# Reading the interface between a minibinder and a heme iron utilization protein

The target was a heme iron utilization protein from Chitinibacteraceae, possibly a single domain of it. Its binding site combined a stretch of helix and loop near the N-terminus with a set of strands and their connecting loops, where hydrophobic and charged side chains lay side by side.

Target sequence: MNNTQSLRERLSKNPGVVLEGLAASAALPMNEVIECLPAAMWQRLAGEKMAELLLDMANWGDVTVIMHSSDVIMEFTGPIPAGEFSHGFFNLPGPTGLHGHLRVGNCAAIYVIERPFMGRDTASVLFTNHEGGVMFKVFLGRDSKGEISASQLEALHRFFEVAAV

Starting binder, 75 residues: SPEPTPKAKALAKELVAAVAKLLGLDLTKKEREDAEANAAKQTEEQIEDTIEEVKGLKDPMPIEFFHTDFNAFFN

A model of the two together, with the target as the first chain:
Amino acid sequence: MNNTQSLRERLSKNPGVVLEGLAASAALPMNEVIECLPAAMWQRLAGEKMAELLLDMANWGDVTVIMHSSDVIMEFTGPIPAGEFSHGFFNLPGPTGLHGHLRVGNCAAIYVIERPFMGRDTASVLFTNHEGGVMFKVFLGRDSKGEISASQLEALHRFFEVAAV
Amino acid sequence: SPEPTPKAKALAKELVAAVAKLLGLDLTKKEREDAEANAAKQTEEQIEDTIEEVKGLKDPMPIEFFHTDFNAFFN
């Protein structure tokens, strides 16, 4: 049976499923599962755009960054600070807030996913490695009414329009 | 879009209760009602599908997979 055909059918009926669960049960990397979503719900950029996108995100205000490994899920809600590329890393300055070092050469592709989840619109950016796994995610923030930040959505869509050319 | 059916509203309550139980969440009345209203926007089939997923009535998956997207949903 073609696992990707089965996943496309599943996700067309309910695009709000837990993607990691589908990836595990199908024994497929996350990038292949993301690409089984309805086409209008995802976009892809080359991983070389990672540092550029992170610099843009530093102007977005509060987002939620999620780092998910087999051992922990760590989440940060707040701004991504303006970083600097040096010696193969994108460096987020410390010592307070979100800080650390991101190996940019490990990013093979960047996905934007705009899909419903539990009846609510969501927008997220997933950075994927050369194995097709998710390095980390950034969920766009919400306004006081609980809607996705219009300014962050506009910035995201503008970035993808320029980067795709 | 049409207003949710009584069945969709009942399914949405069941789904939110199942998620809260799964994740050990102590939802306020407002949080629960908002989540239920949002979940009810889905089709009855979509809500049933997600209930089956959360209750492990399909292929079982680690509980942490529910945390990533469901945590983003509640906040």
């Amino acid at each position: 049976m073609n696992n990707t055909q089965s996943l496309r059918e599943r996700l067309s009926k309910n695009p709000g499923v837990v993607l990691e669960g589908l990836a595990a049960s199908a024994a497929l990397p996350m990038n292949e599962v993301i690409e089984c979503l309805p086409a209008a719900m995802w976009q892809r950029l080359a991983g070389e755009k990672m540092a550029e996108l992170l610099l843009d995100m530093a102007n977005w205000g509060d987002v939620t960054v999620i780092m998910h490994s087999s051992d922990v899920i760590m989440e940060f809600t707040g701004p991504i600070p303006a970083g600097e590329f040096s010696h193969g890393f994108f460096n987020l300055p410390g010592p307070t807030g979100l800080h650390g070092h991101l190996r940019v050469g490990n990013c093979a592709a960047i996905y934007v996913i705009e899909r419903p989840f539990m009846g609510r619109d969501t927008a997220s950016v997933l950075f994927t490695n050369h194995e097709g796994g998710v390095m980390f995610k950034v969920f766009l923030g919400r306004d006081s009414k609980g809607e996705i930040s219009a300014s962050q959505l506009e910035a995201l869509h503008r970035f993808f329009e320029v980067a795709a050319v | 879009s049409p207003e949710p059916t009584p069945k969709a509203k009942a399914l949405a309550k069941e789904l939110v209760a199942a998620v809260a139980k799964l994740l050990g969440l102590d939802l306020t009345k407002k949080e629960r009602e908002d989540a239920e209203a949002n979940a009810a926007k889905q089709t009855e089939e979509q809500i049933e599908d997600t209930i089956e997923e959360v209750k492990g009535l399909k292929d079982p998956m680690p509980i942490e997979f529910f945390h990533t997207d469901f945590n983003a949903f509640f906040n």

Every structure and outcome here came from modelling the complex and assessing its interface, and nothing was measured. Each mutant was built on the best design so far, the incumbent, and compared with it. Substitutions were carried forward only when a mutant became the new incumbent.

## Helix 4 and the approach to the target's Met118

The first mutant was F65T+T68N, both in binder helix 4. Phe65 lay against the target's Glu20 and Ala24, while Thr68 touched Ile66 and His68 on the target's strands and hydrogen-bonded to its Lys137. Predicted affinity was essentially unchanged, and the starting design stayed. Thr65 still reached Glu20, and Asn68 hydrogen-bonded to His68 and rested on Lys137, so one polar contact may have replaced another.

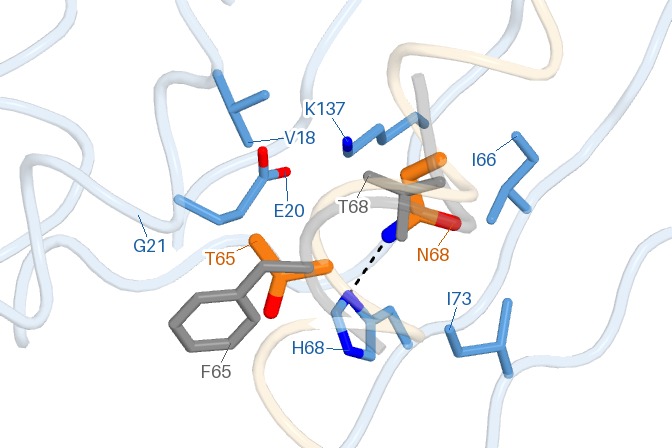
F65T+T68N near target Glu20, His68 and Lys137, with old side chains in gray, new ones in orange and target residues in blue. Dashes in these pictures mark polar contacts in a single prediction; a bond that most other predictions lack is treated as absent in the text.

K41R+Q42V altered the end of binder helix 2 and the loop after it. Lys41 grazed the target's Gly119, and Gln42 sat against its Met118 and Gly119. Computed binding went down sharply, and the mutant could not be placed reliably on the target. A short, branched valine may fit this loop poorly, though the arginine could also have contributed.

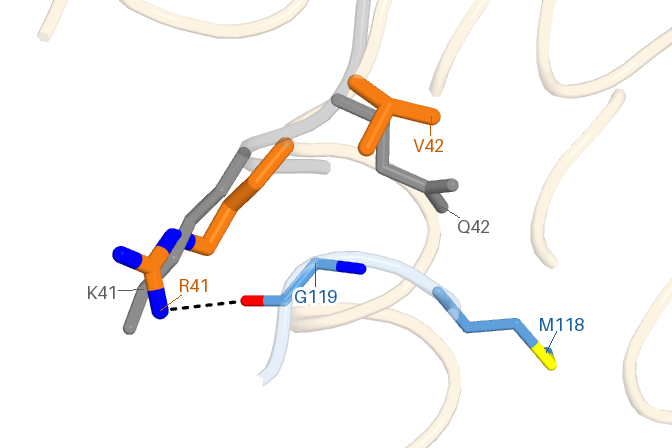
K41R+Q42V beside target Met118 and Gly119.

V19A+K41R paired the same arginine with a substitution in binder helix 1, where Val19 only brushed the target's Met118. It came out behind in the prediction, with no dependable bound structure. Alanine may have left a gap in the binder's packing, but K41R was common to both losses and was never tested alone.

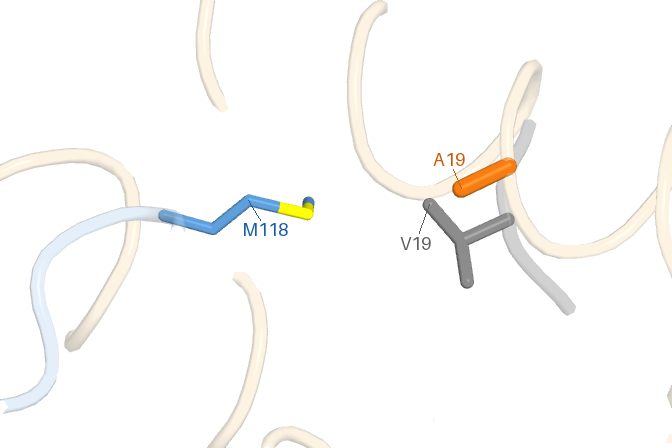
V19A near target Met118.

## Helix 3 and the target's N-terminal region

In A39F+D49L, the original Ala39 of helix 2 shared a backbone hydrogen bond with the target's Met118. Asp49, on helix 3, formed a salt bridge with target Arg10 and a hydrogen bond with Asn14. The pair was computed to be unfavorable, and the binding geometry became uncertain. Leucine can make neither of those side-chain bonds, and phenylalanine may have crowded a spot where the two backbones met.

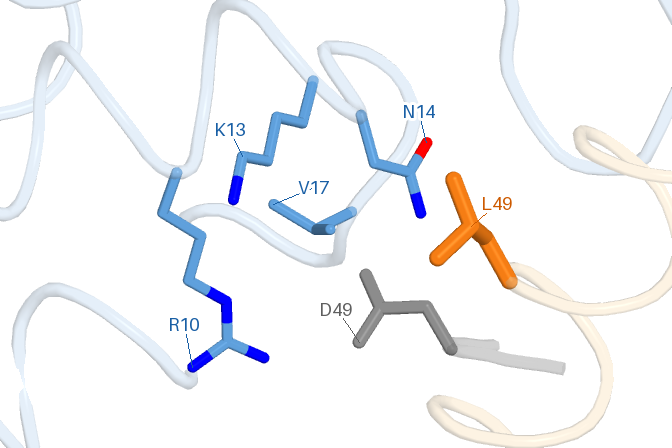
D49L among target Arg10, Lys13, Asn14 and Val17.

Q46T+E53V+F65R reached across helices 3 and 4. The binder's Gln46 and Glu53 hydrogen-bonded to the target backbone at Lys13 and Val18, respectively, and Phe65 leaned on target Glu20 and Ala24. Predicted affinity fell. No trustworthy new contacts emerged, but threonine was plausibly too short to keep the first bond, and a valine side chain could not make the second.

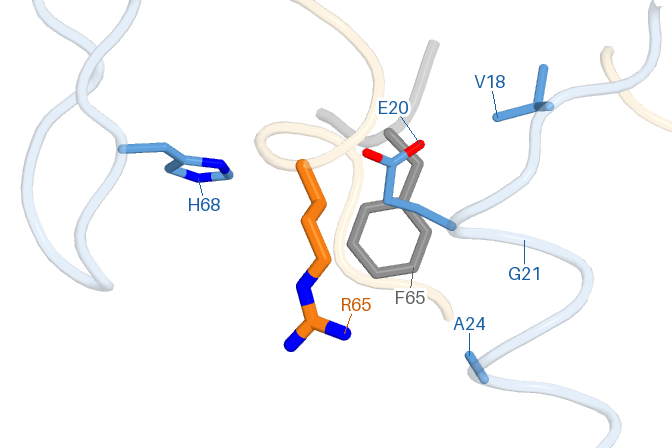
F65R near target Glu20, Ala24 and His68.

A39S+E53A changed two binder residues that bonded to the target's backbone, Ala39 at Met118 and Glu53 at Val18. Computed binding went down, leaving the binder's position unresolved. Serine can in principle keep a backbone bond, so losing the glutamate seemed the simpler explanation, although the two effects were not separated.

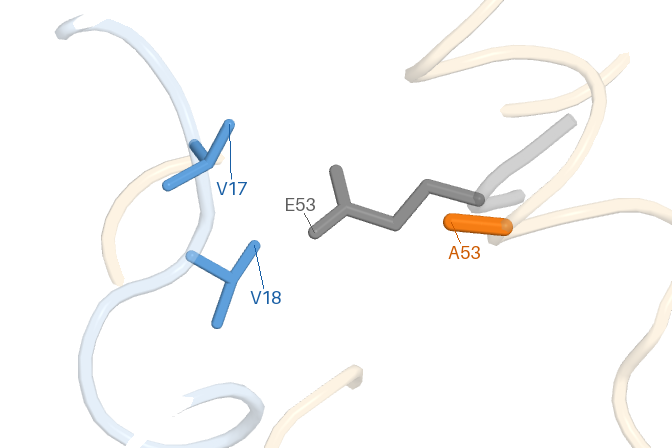
E53A beside target Val17 and Val18.

## The target's strands and the Met118 loop

A39K+E64D+D69H combined the backbone contact at Ala39 with two helix 4 positions. Glu64 touched the target's Ile73. Asp69 made salt bridges with target Arg115 and Lys137, lay on Phe117 and sat near the like-charged Glu20. This mutant came out far behind in the prediction and had no convincing docked arrangement. A mostly neutral histidine would serve the two positive charges poorly, and lysine at position 39 may have added crowding.

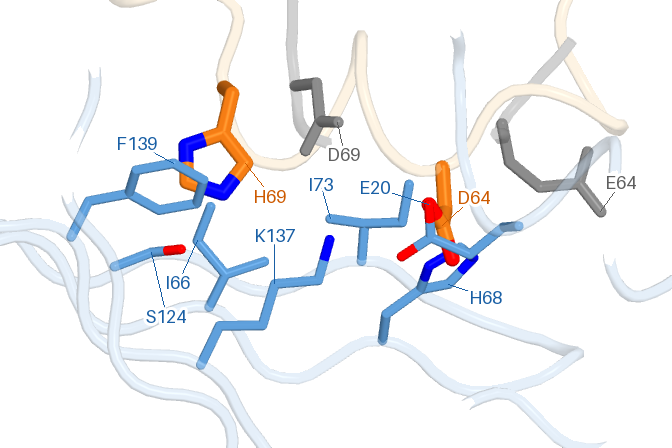
E64D+D69H overlaid on the incumbent's pose, near target Glu20, Ile73 and Lys137.

L15F+F65I exchanged hydrophobic side chains at binder Leu15, which met the target's Met118 from helix 1, and Phe65, which met its Glu20 and Ala24. The exchange was computed to be unfavorable. With the complex too uncertain to read, the cause remained unclear, though preserving hydrophobic character had not been enough.

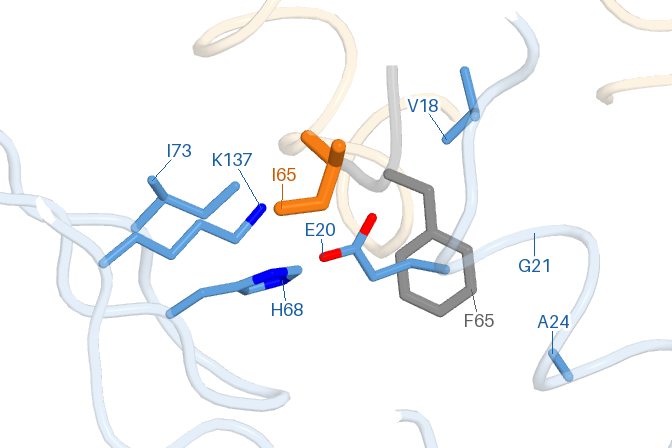
F65I near target Glu20, Ala24 and Ile73.

Next came D49T+F73Y. Binder Asp49 held the target's Arg10 and Asn14, while Phe73, late in helix 4, covered target Phe117 and Met118 and made a backbone hydrogen bond to Arg120. Predicted affinity dropped, and no clear binding mode remained. Removing the charge opposite Arg10 was one plausible cost, and enlarging residue 73 was another.

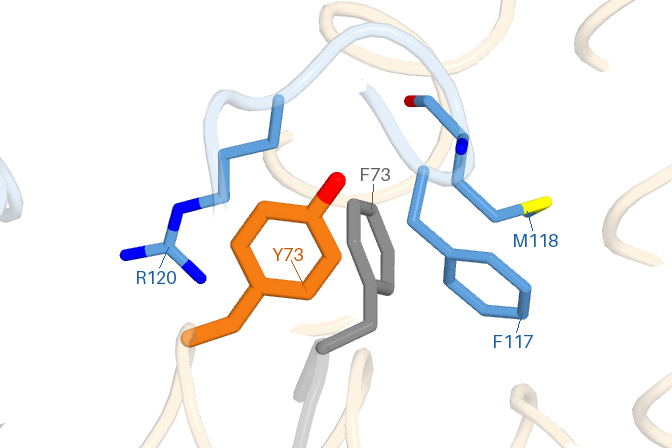
F73Y overlaid on the incumbent's pose, with target Phe117, Met118 and Arg120.

V19I+Q42M returned to binder Val19, at the fringe of the target's Met118, and Gln42, against its Met118 and Gly119. Computed binding held about level, so neither substitution was kept. Both new side chains contacted Met118, and binder Ile63 settled onto target Asp71, Val72 and Ile73. Those gains may have been cancelled by the loss of Ala39's backbone bond and of contacts from binder Glu64 and Phe65.

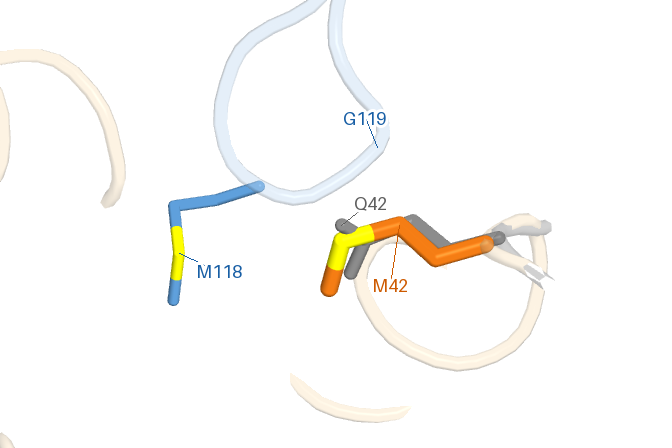
Q42M beside target Met118 and Gly119.

Q42R+D49W+T68N spanned the site. Gln42 faced the target's Met118 loop, Asp49 its Arg10 and Asn14, and Thr68 its Ile66, His68 and Lys137. Predicted affinity fell steeply, without a credible placement for the binder. Since T68N had been tolerated alongside F65T, suspicion rested more on the bulky newcomers at 42 and 49, the latter again unable to form a salt bridge.

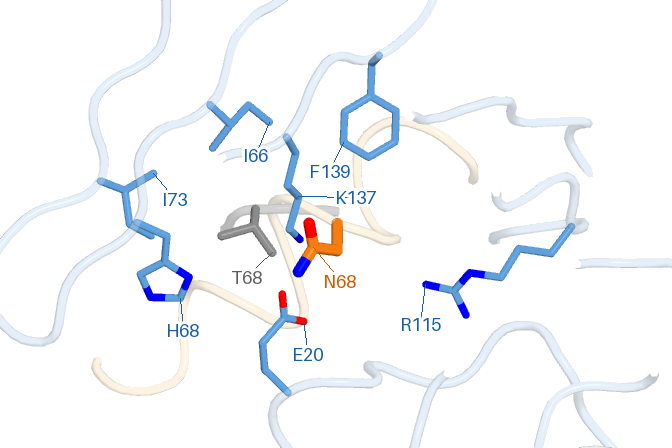
T68N overlaid on the incumbent's pose, near target Ile66, His68 and Lys137.

Q42F+F65Y+T68S replaced the same loop glutamine, along with Phe65 beside the target's Glu20 and Thr68 over its strands. The combination was computed to be strongly unfavorable, and its contacts could not be assigned. A rigid ring may have been awkward at 42, while serine lacked the methyl group that threonine offered the strands.

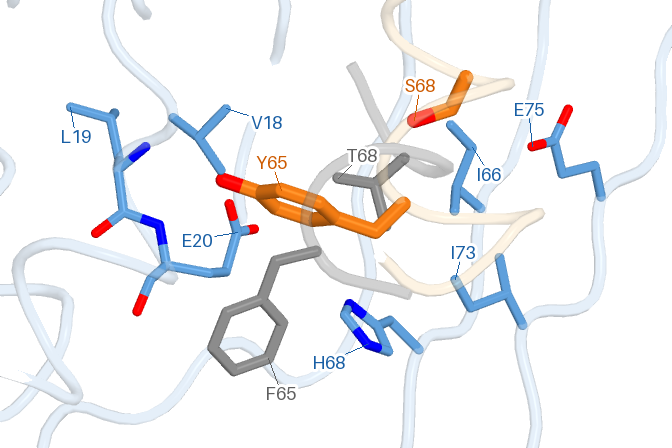
F65Y+T68S overlaid on the incumbent's pose, near target Glu20, Ile66 and His68.

## Helices 2 and 4 around the target's Phe117 and Arg120

D69E+F73A lay wholly within binder helix 4. Asp69 bridged the target's Arg115 and Lys137, and Phe73 rested on its Phe117 and Met118. Predicted affinity rose greatly, and this mutant became the incumbent.

Glu69 kept both salt bridges and the Phe117 contact, and also reached target Val18 and Phe139. Ala73 touched Phe117 and Arg120, retained its backbone bond to Arg120 and added one to target Arg142. On helix 2, binder Asp34 and Asn38 picked up a salt bridge and a hydrogen bond to Arg120, though binder Asn71 lost its bond to target Glu75. Removing the ring may have let the helix end sit closer while the longer acid preserved the charge pairing, but neither substitution could be credited alone.

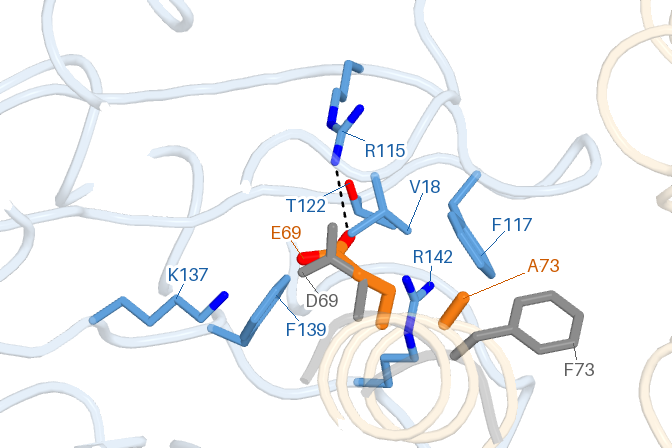
D69E+F73A with target Arg115, Phe117, Lys137, Phe139 and Arg142.

On that background came Q42F+A73L+F74Y. Gln42 touched the target's Met118 and Gly119, Ala73 its Phe117 and Arg120, and Phe74 its Met118 and Arg120. Computed binding went down by a wide margin. Phe42 spread across target Pro116 through Gly119 and Leu73 added Met118, yet Tyr74 left Met118 and scarcely reached Arg120. Helix 2 also lost its bonds to Arg120. The extra bulk apparently made local contacts at the expense of the overall fit.

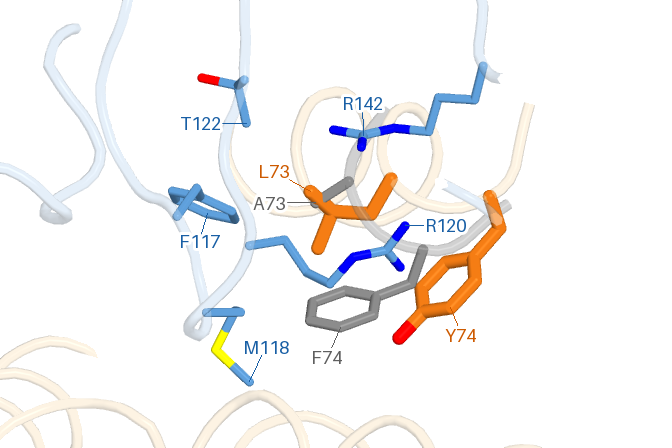
A73L+F74Y near target Phe117, Met118, Arg120 and Arg142.

N38D+A39L+F74R involved binder Asn38, hydrogen-bonded to the target's Arg120; Ala39, bonded to its Met118 backbone; and Phe74, lying against both. The mutant came out behind in the prediction. Asp38 gained a salt bridge to Arg120, but binder Asp34 lost its own. Leu39 touched Met118 without the backbone bond, and Arg74 merely skimmed target Arg142. Relocating a salt bridge probably could not repay the lost bond and aromatic packing.

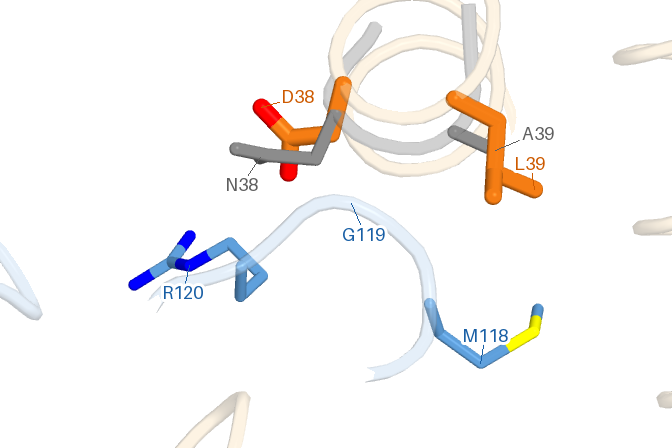
N38D+A39L beside target Met118, Gly119 and Arg120.

N38A+E64G+F70Y also changed Asn38, the partner of target Arg120. Binder Glu64 by then hardly met the target's Ile73, while Phe70 sat on its Phe117 and Met118. Computed binding went up, and all three substitutions joined the incumbent. Tyr70 kept both contacts, Ala38 and Gly64 made only glancing ones, and binder Met61 gained target Ser70. Helix 2 gave up its bonds to Arg120, suggesting they were dispensable. The contacts did not readily explain the improvement.

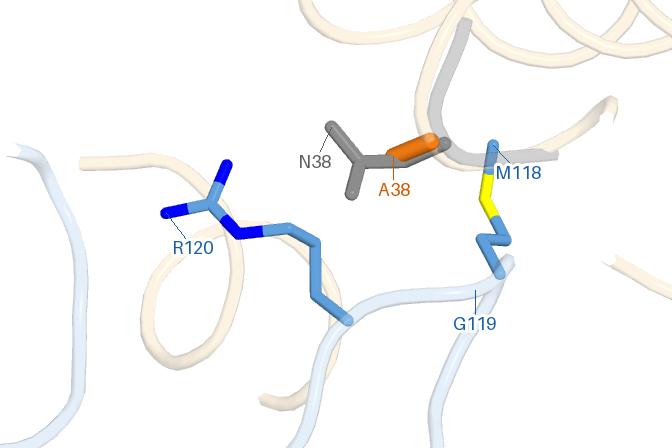
N38A beside target Met118, Gly119 and Arg120.

## The face of helix 4

In F65N+A73Y, the outgoing Phe65 contacted the target's Glu20, His68 and Ile73. Ala73 nestled against target Phe117 and Arg120, with backbone bonds to Arg120 and Arg142. The pair was computed to be highly unfavorable. Asn65 retained only Glu20. Tyr73 kept the backbone bonds and reached target Thr122, Ala123 and Phe139, but binder Glu69 lost its salt bridge to Lys137. The large ring may have shifted the helix, compounding the thinner packing at 65.

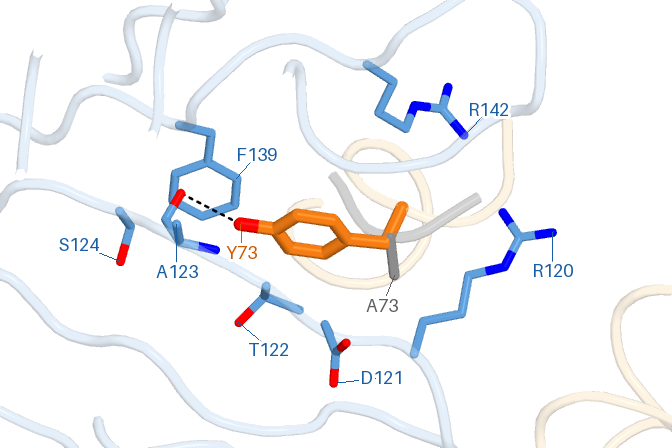
A73Y among target Arg120, Thr122, Ala123, Phe139 and Arg142.

D49A+F66S+E69F replaced binder Asp49, paired with the target's Arg10; Phe66, set against its Val18, Phe117 and Met118; and Glu69, paired with its Arg115 and Lys137. Predicted affinity plunged, and the modelling found no reliable complex. Losing both acids and a central aromatic probably weakened several anchors at once.

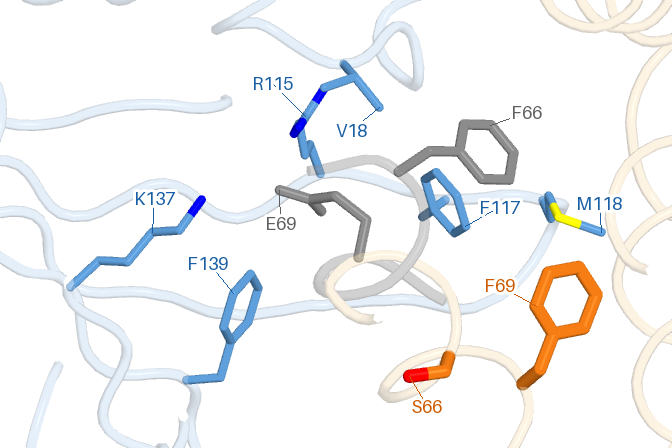
F66S+E69F overlaid on the incumbent's pose, with target Arg115, Phe117, Met118 and Lys137.

## The interface as a whole

The best design overall carried N38A+E64G+D69E+F70Y+F73A. It came out far ahead of the start in the prediction, with a confidently modelled interface.

Final sequence: SPEPTPKAKALAKELVAAVAKLLGLDLTKKEREDAEAAAAKQTEEQIEDTIEEVKGLKDPMPIGFFHTEYNAAFN

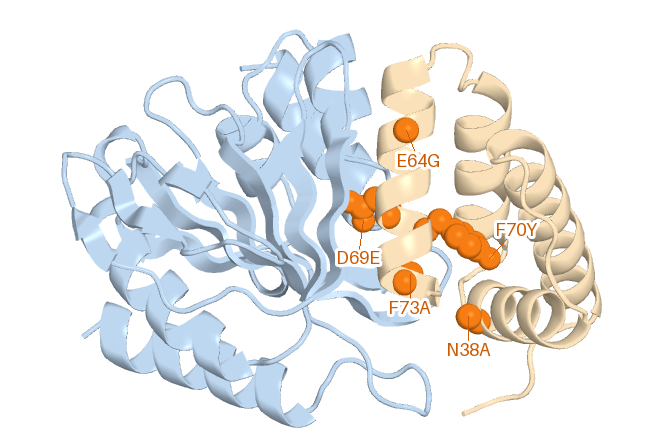
The final complex, with the target in pale blue, the binder in pale orange and side chains that differ from the start as orange spheres.

The predictions favored a hydrophobic collar around the target's Phe117 and Met118, built from binder Leu15, Val19 and aromatics at 66, 70 and 74. They also favored two acidic anchors: Asp49 opposite target Arg10, and Glu69 between target Arg115 and Lys137. Binder Gln46, Thr50 and Glu53 supplied hydrogen bonds along the target's N-terminal region.

Where the binder's own backbone bonded to the target, at 39 and 73, the predictions favored alanine. Position 42 accepted flexible glutamine or methionine, and 65 and 68 tolerated a pair of small polar residues. Because every mutant combined substitutions, these preferences remained inferences. The changes to avoid, by the same predictions, were removing the acid at 49, 53 or 69, placing valine, arginine or phenylalanine at 42, and adding bulk at 39 or 73, even when the larger side chain made new contacts.